The target is a PP2C-type Ser/Thr phosphatase of the Stp1/IreP family, from Oscillospiraceae. The binding site spans a helix and neighboring loops, where hydrophobic side chains lie among charged ones.

Target sequence: MKAYLGCDIGRTRAENQDSIRAESYPDGVLAIVCDGMGGMENGSTASKLAIAAAEEHFQSAYHSGMSDEEICDLLRGSATVANQKVYRAAVSSRMRSRMGTTLVGAFVRQHTACIVNIGDSRAYLLPQEGELRQLTTDHTVVQLLYEQGMITAEERATHARRNELMRAVGVASRVLADIQAVPMKPGDKVLLCSDGLYNMVPPERIAEIMRQTPADQVPEVCIAAANAGGGRDNISVILLTDEQMTDTEI

The starting design is a 70-residue minibinder that meets this surface mainly through two helices.

Starting sequence: MSPQKLLRSLIQLYAFYQNTDSEKAFSDFLSIVAAIVEKNPDDFKILEYDPKKSITFETKDGKKYKFERN

Predicted structure:
């Protein structure tokens, strides 16, 4: 399992408030995307603090041979520590406005992807055969309105409140993370991204890039596609994949 | 969605907006809560609603919740 990363300021933003990280472990790869929010440097401070705290916590408690449930609990704990770190930093620095970030994380092993999510960054699964599947559910106002039958699935993209979050790291003293473990099959790919990708590049095109592009070029091609679509936000992409081997090599 | 899961979602949304310095953003948040509560009358009942200040609603088990800006 290997990680390929890309992060780009985009075409219109004055600063990059996204943070991304991947780390190899004996039996898997940890990947995290944080999309920072807040005026000026508050968003980049939030995303950097969150990703560092989450990775440090994961690293401190990880051991090989952990069950999927133990990894999920560790990811939940890492998100909790990240929330506490950002929340305390905002309070003690007398920052008057919110300092917050999304957090989407994955620990991907041979047979399982364990996923943590707070906010509207996303994790996708691309099976070797089949359609791209969004693993995470966005923590947005429009997602709640859709689930309540108040707007259509299509209206989520065009609604006046489409950018309004329901959950973020560091905004309140407590936040609920969504946690899941999903089965992995040979040839399955996981992609983590910030909204700068999926707001510019439709899911069919993301899947096409993942299938047709050499793995080490996927983040760059995704970023180029998002910038071609307008580049309205910071763009973050992490691809997690096994290298494909032909049966004839064994 | 279960009523308990929906209630948790409304409480998380409140935590996000409770400390906003935008009166419009908070009022818009209250209108969302009112609309969702009214769409689920078997599970929730509005007790008091001031579109600019606060909403109070009751769950089926009789617990009361008041959302107002800090």
């Amino acid at each position: 399992m290997k990680a390929y990363l890309g992060c780009d300021i985009g075409r219109t933003r004055a600063e990059n408030q996204d943070s991304i990280r991947a780390e190899s472990y004996p039996d898997g790869v940890l990947a995290i995307v944080c999309d920072g929010m807040g005026g000026m440097e508050n968003g980049s401070t939030a995303s950097k603090l969150a990703i560092a705290a989450a990775e440090e916590h994961f690293q401190s408690a990880y051991h090989s041979g952990m069950s999927d449930e133990e990894i999920c609990d560790l990811l939940r704990g890492s998100a909790t520590v990240a929330n506490q770190k950002v929340y305390r930093a905002a309070v003690s620095s007398r920052m008057r406005s919110r300092m917050g970030t999304t957090l989407v994380g994955a620990f991907v092993r041979q047979h399982t992807a364990c996923i943590v999510n707070i906010g509207d960054s996303r994790a996708y699964l691309l099976p070797q055969e089949g359609e791209l599947r969004q693993l995470t559910t966005d923590h947005t106002v429009v997602q709640l309105l859709y689930e309540q039958g108040m707007i259509t699935a299509e209206e989520r993209a065009t609604h006046a409140r489409r950018n309004e979050l329901m959950r973020a790291v560091g905004v309140a003293s407590r936040v609920l993370a969504d946690i899941q473990a999903v089965p992995m099959k040979p040839g399955d790919k996981v992609l983590l991204c910030s909204d700068g990708l999926y707001n510019m590049v439709p899911p069919e095109r993301i899947a096409e890039i993942m299938r047709q592009t050499p793995a080490d070029q996927v983040p760059e091609v995704c970023i180029a596609a998002a910038n071609a679509g307008g580049g309205r936000d910071n763009i973050s992409v992490i691809l997690l994949t096994d290298e494909q081997m032909t049966d004839t090599e064994i | 969605m279960s009523p308990q899961k929906l209630l948790r979602s409304l409480i998380q949304l409140y935590a996000f907006y409770q400390n906003t310095d935008s009166e419009k953003a908070f009022s818009d948040f209250l209108s969302i809560v009112a609309a969702i509560v009214e769409k689920n009358p078997d599970d929730f009942k509005i007790l008091e609603y001031d579109p600019k200040k606060s909403i109070t609603f009751e769950t089926k088990d009789g617990k009361k919740y008041k959302f107002e800006r800090n």

Every structure and outcome here is a computational prediction, untested by experiment. Each mutant is made from the running best and compared with it.

## Mutant 1: Phe16Ala + Ile32Thr

Phe16, in the binder's first helix, rests against target Met37, Leu165, Met166, Arg167 and Val171, and its backbone hydrogen-bonds to Arg98. Ile32, in the second helix, touches target Arg161. From what the model says, this pair likely diminishes binding greatly.

The binder can no longer be placed reliably, and the starting design stays. Losing a large hydrophobic side chain at position 16 is a plausible cause, though the two effects cannot be separated.

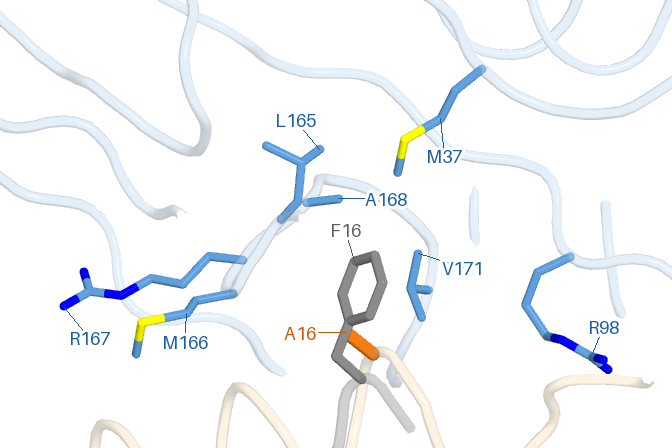
Phe16Ala, with the old side chain gray, the new one orange, and target residues including Leu165, Met166 and Val171 blue. Throughout, dashed lines are the polar contacts of just the one model drawn; the text follows the consensus of the predictions, so the two can differ.

## Mutant 2: Phe16His + Ala35Leu

Histidine replaces the same loop-facing phenylalanine, while leucine replaces Ala35, a second-helix residue that grazes target Met150. The predicted binding verdict: much worsened.

Again no dependable complex emerges, and neither substitution is kept. A polar ring may suit the hydrophobic patch poorly, but Leu35 could also contribute.

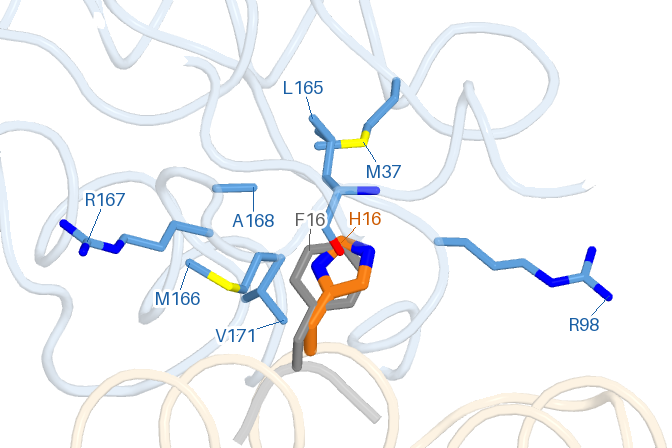
Phe16His beside target Met37, Leu165, Met166 and Val171.

## Mutant 3: Phe16Met

Now Phe16 changes alone, at its seat against the target loop from Leu165 to Val171. The modelled effect on binding is favorable.

Met16 keeps those loop contacts and adds target Ala168, while giving up Met37 and the bond to Arg98. A flexible hydrophobic chain may follow the loop more closely than a rigid ring. This becomes the running best.

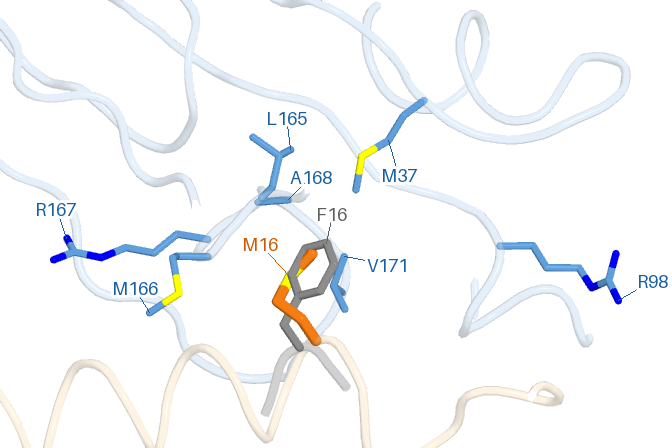
Phe16Met among target Leu165, Met166, Arg167, Ala168 and Val171.

## Mutant 4: Met16Phe + Asn19Asp

Met16, nestled against that target loop, reverts to phenylalanine, and Asn19, a binder loop residue brushing target Ser97, becomes aspartate. Given this pair, the binder is expected to bind worse.

Phe16 touches the same loop residues and regains the backbone bond to target Arg98, which Asp19 only skims. The decline fits the previous preference for methionine, although Asp19 may share responsibility. Met16 and Asn19 stay.

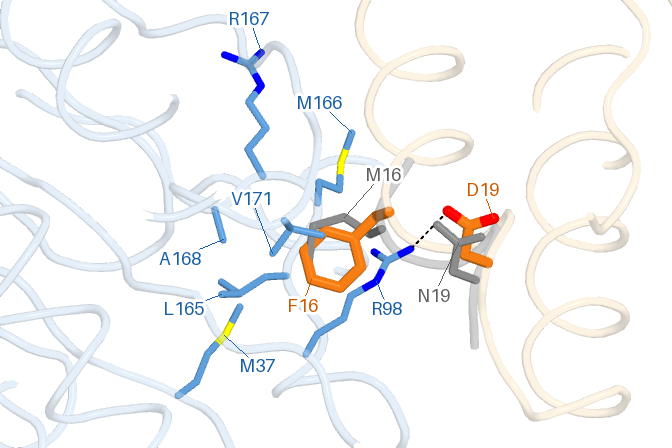
Met16Phe + Asn19Asp near target Arg98, Met166 and Val171.

## Mutant 5: Gln12Trp

Gln12, in the first helix, hydrogen-bonds to the backbone of target Leu176. Compared with the running best, Gln12Trp is predicted to reduce affinity.

Tryptophan lies against target Arg167, Arg174, Val175 and Leu176 but lacks the hydrogen bond. The added bulk apparently cannot make up for a well-placed amide, so Gln12 remains.

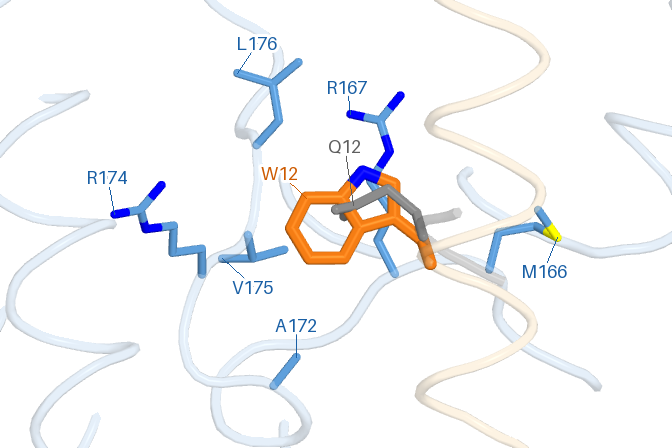
Gln12Trp with target Arg167, Arg174, Val175 and Leu176.

## Mutant 6: Ser9Asp + Ala15Leu

Both first-helix residues make only glancing contact, Ser9 with target Leu144 and Met166, and Ala15 with target Val171 and Ala172. The model suggests that the pair enhances binding.

Asp9 sits against target Met166 and forms a salt bridge with Arg167. It also approaches the like-charged target Glu147, which gains a salt bridge to binder Lys5. Leu15 remains peripheral, so the new charge pairs are a tempting explanation, but neither substitution is tested alone. Both carry forward.

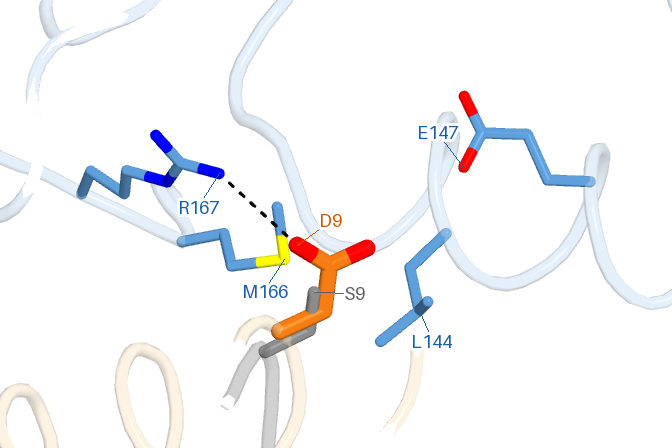
Ser9Asp with target Leu144, Glu147, Met166 and Arg167.

## Mutant 7: Phe29Met

Phe29, in the second helix, has no lasting contact with the target. The computed effect of methionine on binding is favorable, and it joins the running best.

Met29 makes no lasting contact either. Elsewhere, binder Asp9 reaches target Leu144, binder Ile32 reaches target Val141, and binder Tyr17 moves its hydrogen bond from target Glu164 to the Leu165 backbone. The helices may settle differently, but no direct contact explains the gain.

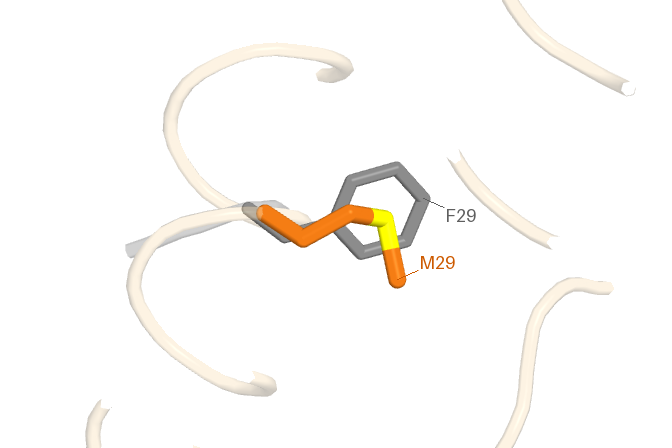
Phe29Met, with no target residue near enough to draw.

## Mutant 8: Arg8Asp

Arg8, in the first helix, leans on target Leu176. With this charge reversal, the binder is expected to bind about as well as before.

Asp8 still touches Leu176, while binder Ile32 loses target Val141. Charge at position 8 seems to matter little, and the running best keeps arginine.

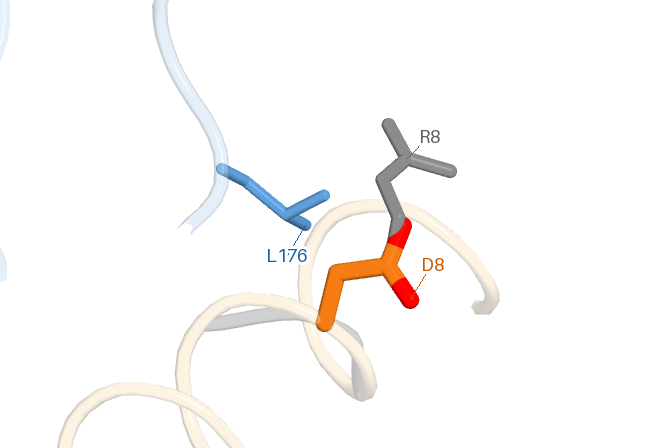
Arg8Asp next to target Leu176.

## Mutant 9: Ile32Arg

Binder Ile32 lies against target Val141 and Arg161. Relative to the running best, arginine here is predicted to reduce affinity sharply.

Arg32 retains Val141 and forms a salt bridge with target Glu164, but both it and binder Lys24 now sit near the positive Arg161. Repulsion probably outweighs the new bridge, and the substitution is dropped.

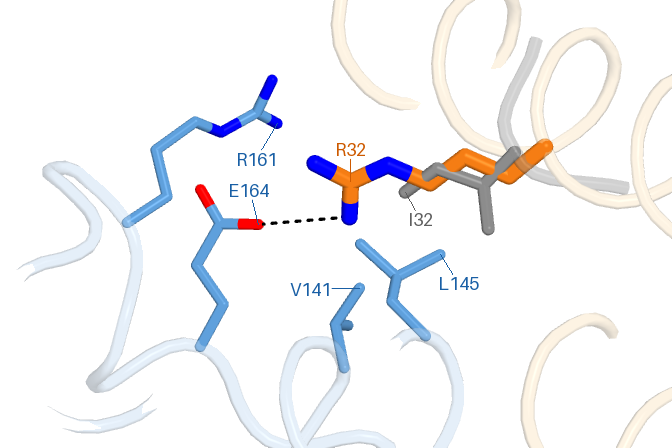
Ile32Arg with target Val141, Arg161 and Glu164.

## Mutant 10: Asp21Gln

Asp21, in a binder loop, contacts target Arg96. Going by the model, glutamine likely has little effect on binding.

Gln21 just brushes target Arg98, and binder Asp9 and Ile32 lose target Leu144 and Val141, respectively. These contacts appear to count for little here. The running best is unchanged.

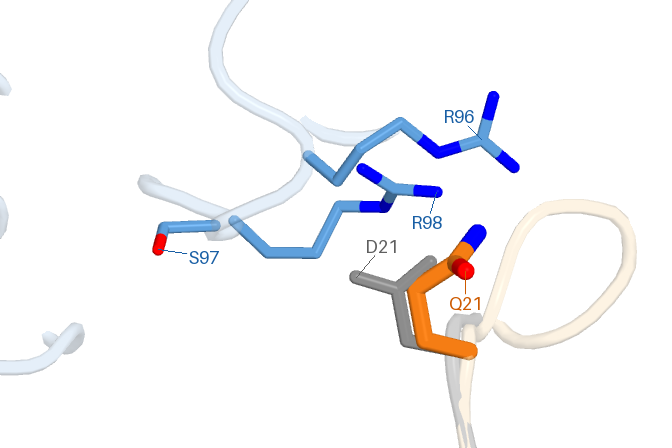
Asp21Gln near target Arg96, Ser97 and Arg98.

## Mutant 11: Ile36Tyr + Asn40Gln

Ile36, in the second helix, packs against Leu144 and Gln148 of the target helix. Asn40, in the following binder loop, hydrogen-bonds to the same Gln148. The computed verdict on binding: greatly worsened.

Tyr36 bonds to the Leu144 backbone and spreads onto target Leu145 and Met150, but Gln40 loses the hydrogen bond, and binder Leu6, Asp9 and Lys39 each lose packing. The larger side chains may disturb a close fit. Neither is kept.

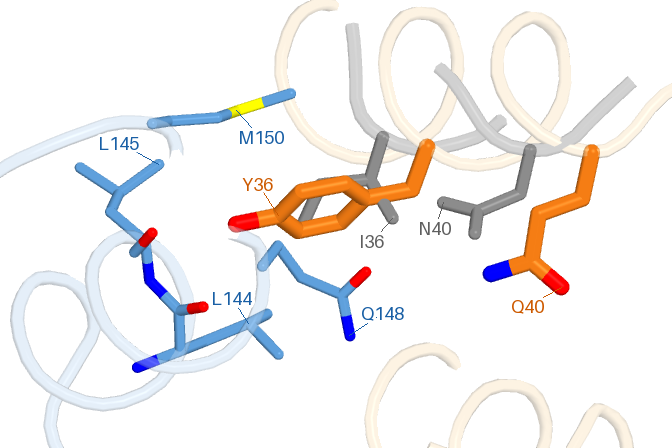
Ile36Tyr + Asn40Gln facing target Leu144, Leu145, Gln148 and Met150.

## Mutant 12: Ile36Asn

This time Ile36, the partner of target Leu144 and Gln148, changes alone. The predicted effect on binding is unfavorable.

Asn36 makes only faint contact, and binder Asp9, Gln12 and Lys39 lose some packing. Since asparagine is similar in size but polar, this spot probably prefers a compact hydrophobic group. Ile36 stays.

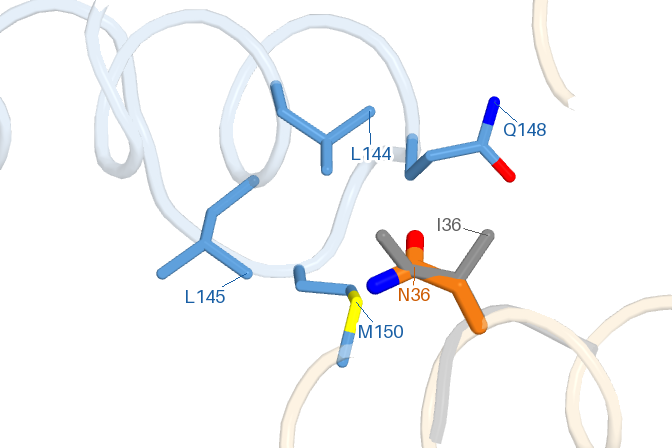
Ile36Asn beside target Leu144, Leu145, Gln148 and Met150.

## Mutant 13: Gln12Val + Asp21Tyr

In the running best, Gln12 lies along target Arg167, Val175 and Leu176 and bonds to the Leu176 backbone, while Asp21 touches target Arg96. Given both substitutions, the binder is expected to bind far worse.

Val12 touches target Met166 and Arg167 but cannot make the side-chain hydrogen bond, and binder Asp9 loses its salt bridge. Tyr21 gains a bond to the backbone of target Met95. The polar losses along the first helix may dominate, though either substitution could be responsible. Both are discarded.

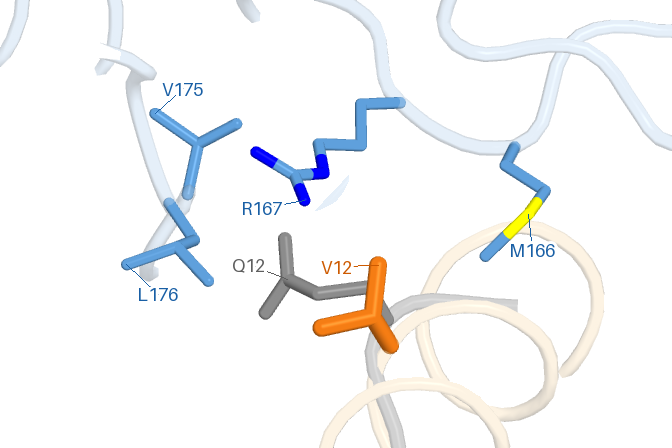
Gln12Val with target Met166, Arg167, Val175 and Leu176.

## Mutant 14: Ile32Thr + Asp42Lys

Ile32 rests on target Val141 and Arg161, whereas Asp42, in a binder loop, has no consistent target partner. Against the running best, this pair is predicted to enhance affinity.

Thr32 hydrogen-bonds to Arg161, which loses its salt bridge to binder Asp28. Lys42 stays off the interface. A small neutral partner may suit Arg161, though the charge reversal could also help. Both carry forward, suggesting in hindsight that mutant 1 suffered mainly from Phe16Ala.

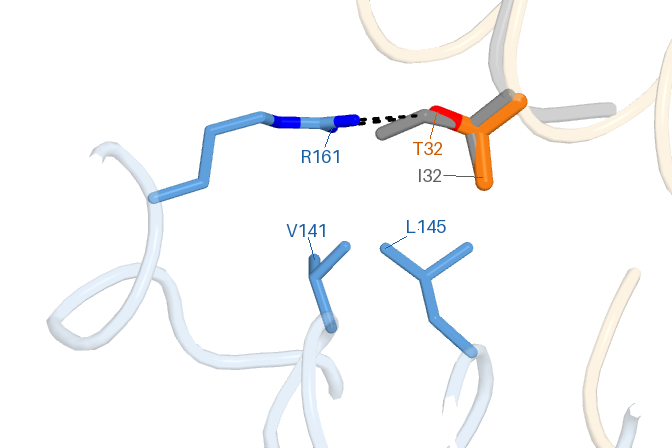
Ile32Thr with target Val141, Leu145 and Arg161.

## Mutant 15: Met16Phe + Asn19Asp

This pair returns in a changed background, where Met16 still fits against the target loop around Met166 and Asn19 has no stable contact. According to the model, binding likely stays about the same.

Phe16 keeps the loop contacts and adds target Met37 and the backbone bond to Arg98, which Asp19 grazes. The pair's earlier penalty seems to depend on the surrounding design. It is not adopted.

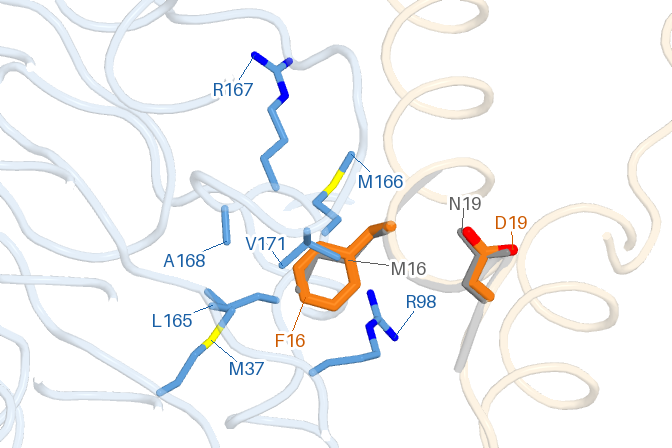
Met16Phe + Asn19Asp with target Met37, Arg98, Met166 and Val171.

## What this target wants

The overall best is mutant 14, predicted to bind far better than the start. It carries Ser9Asp + Ala15Leu + Phe16Met + Phe29Met + Ile32Thr + Asp42Lys, and its interface is modelled with confidence.

Final sequence: MSPQKLLRDLIQLYLMYQNTDSEKAFSDMLSTVAAIVEKNPKDFKILEYDPKKSITFETKDGKKYKFERN

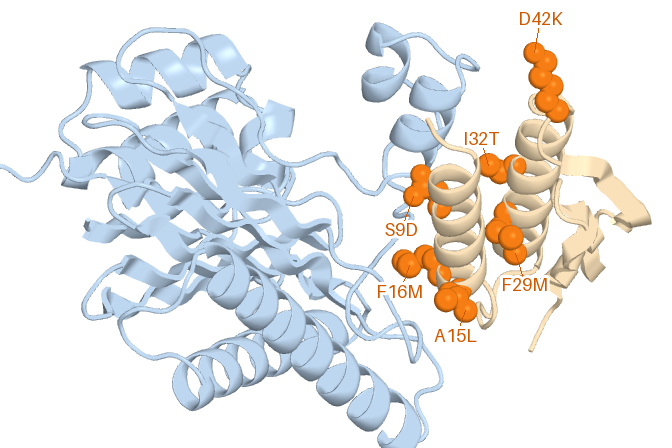
The final complex, with the target pale blue, the binder pale orange, and side chains that differ from the start as orange spheres.

On the binder's first helix, the predictions favor a substantial hydrophobic residue at position 16, against the target loop from Leu165 to Val171. Methionine does best, with phenylalanine competitive in one background. They also favor Gln12 bonding to the backbone of target Leu176, and Asp9, introduced alongside Leu15, pairing with target Arg167.

On and just beyond the second helix, they favor compact, hydrophobic Ile36 against target Leu144 and Gln148, Asn40 bonding to Gln148, and an uncharged residue such as threonine at position 32 beside target Arg161. Met29 appears to help indirectly.

They argue against a positive charge at binder position 32, polar or bulky replacements at 36, hydrophobic replacements at 12, and probably small or polar residues at 16. Several of these warnings rest on paired substitutions, but a theme recurs: a new contact is a poor trade when it brings repulsion or disrupts well-matched neighbors.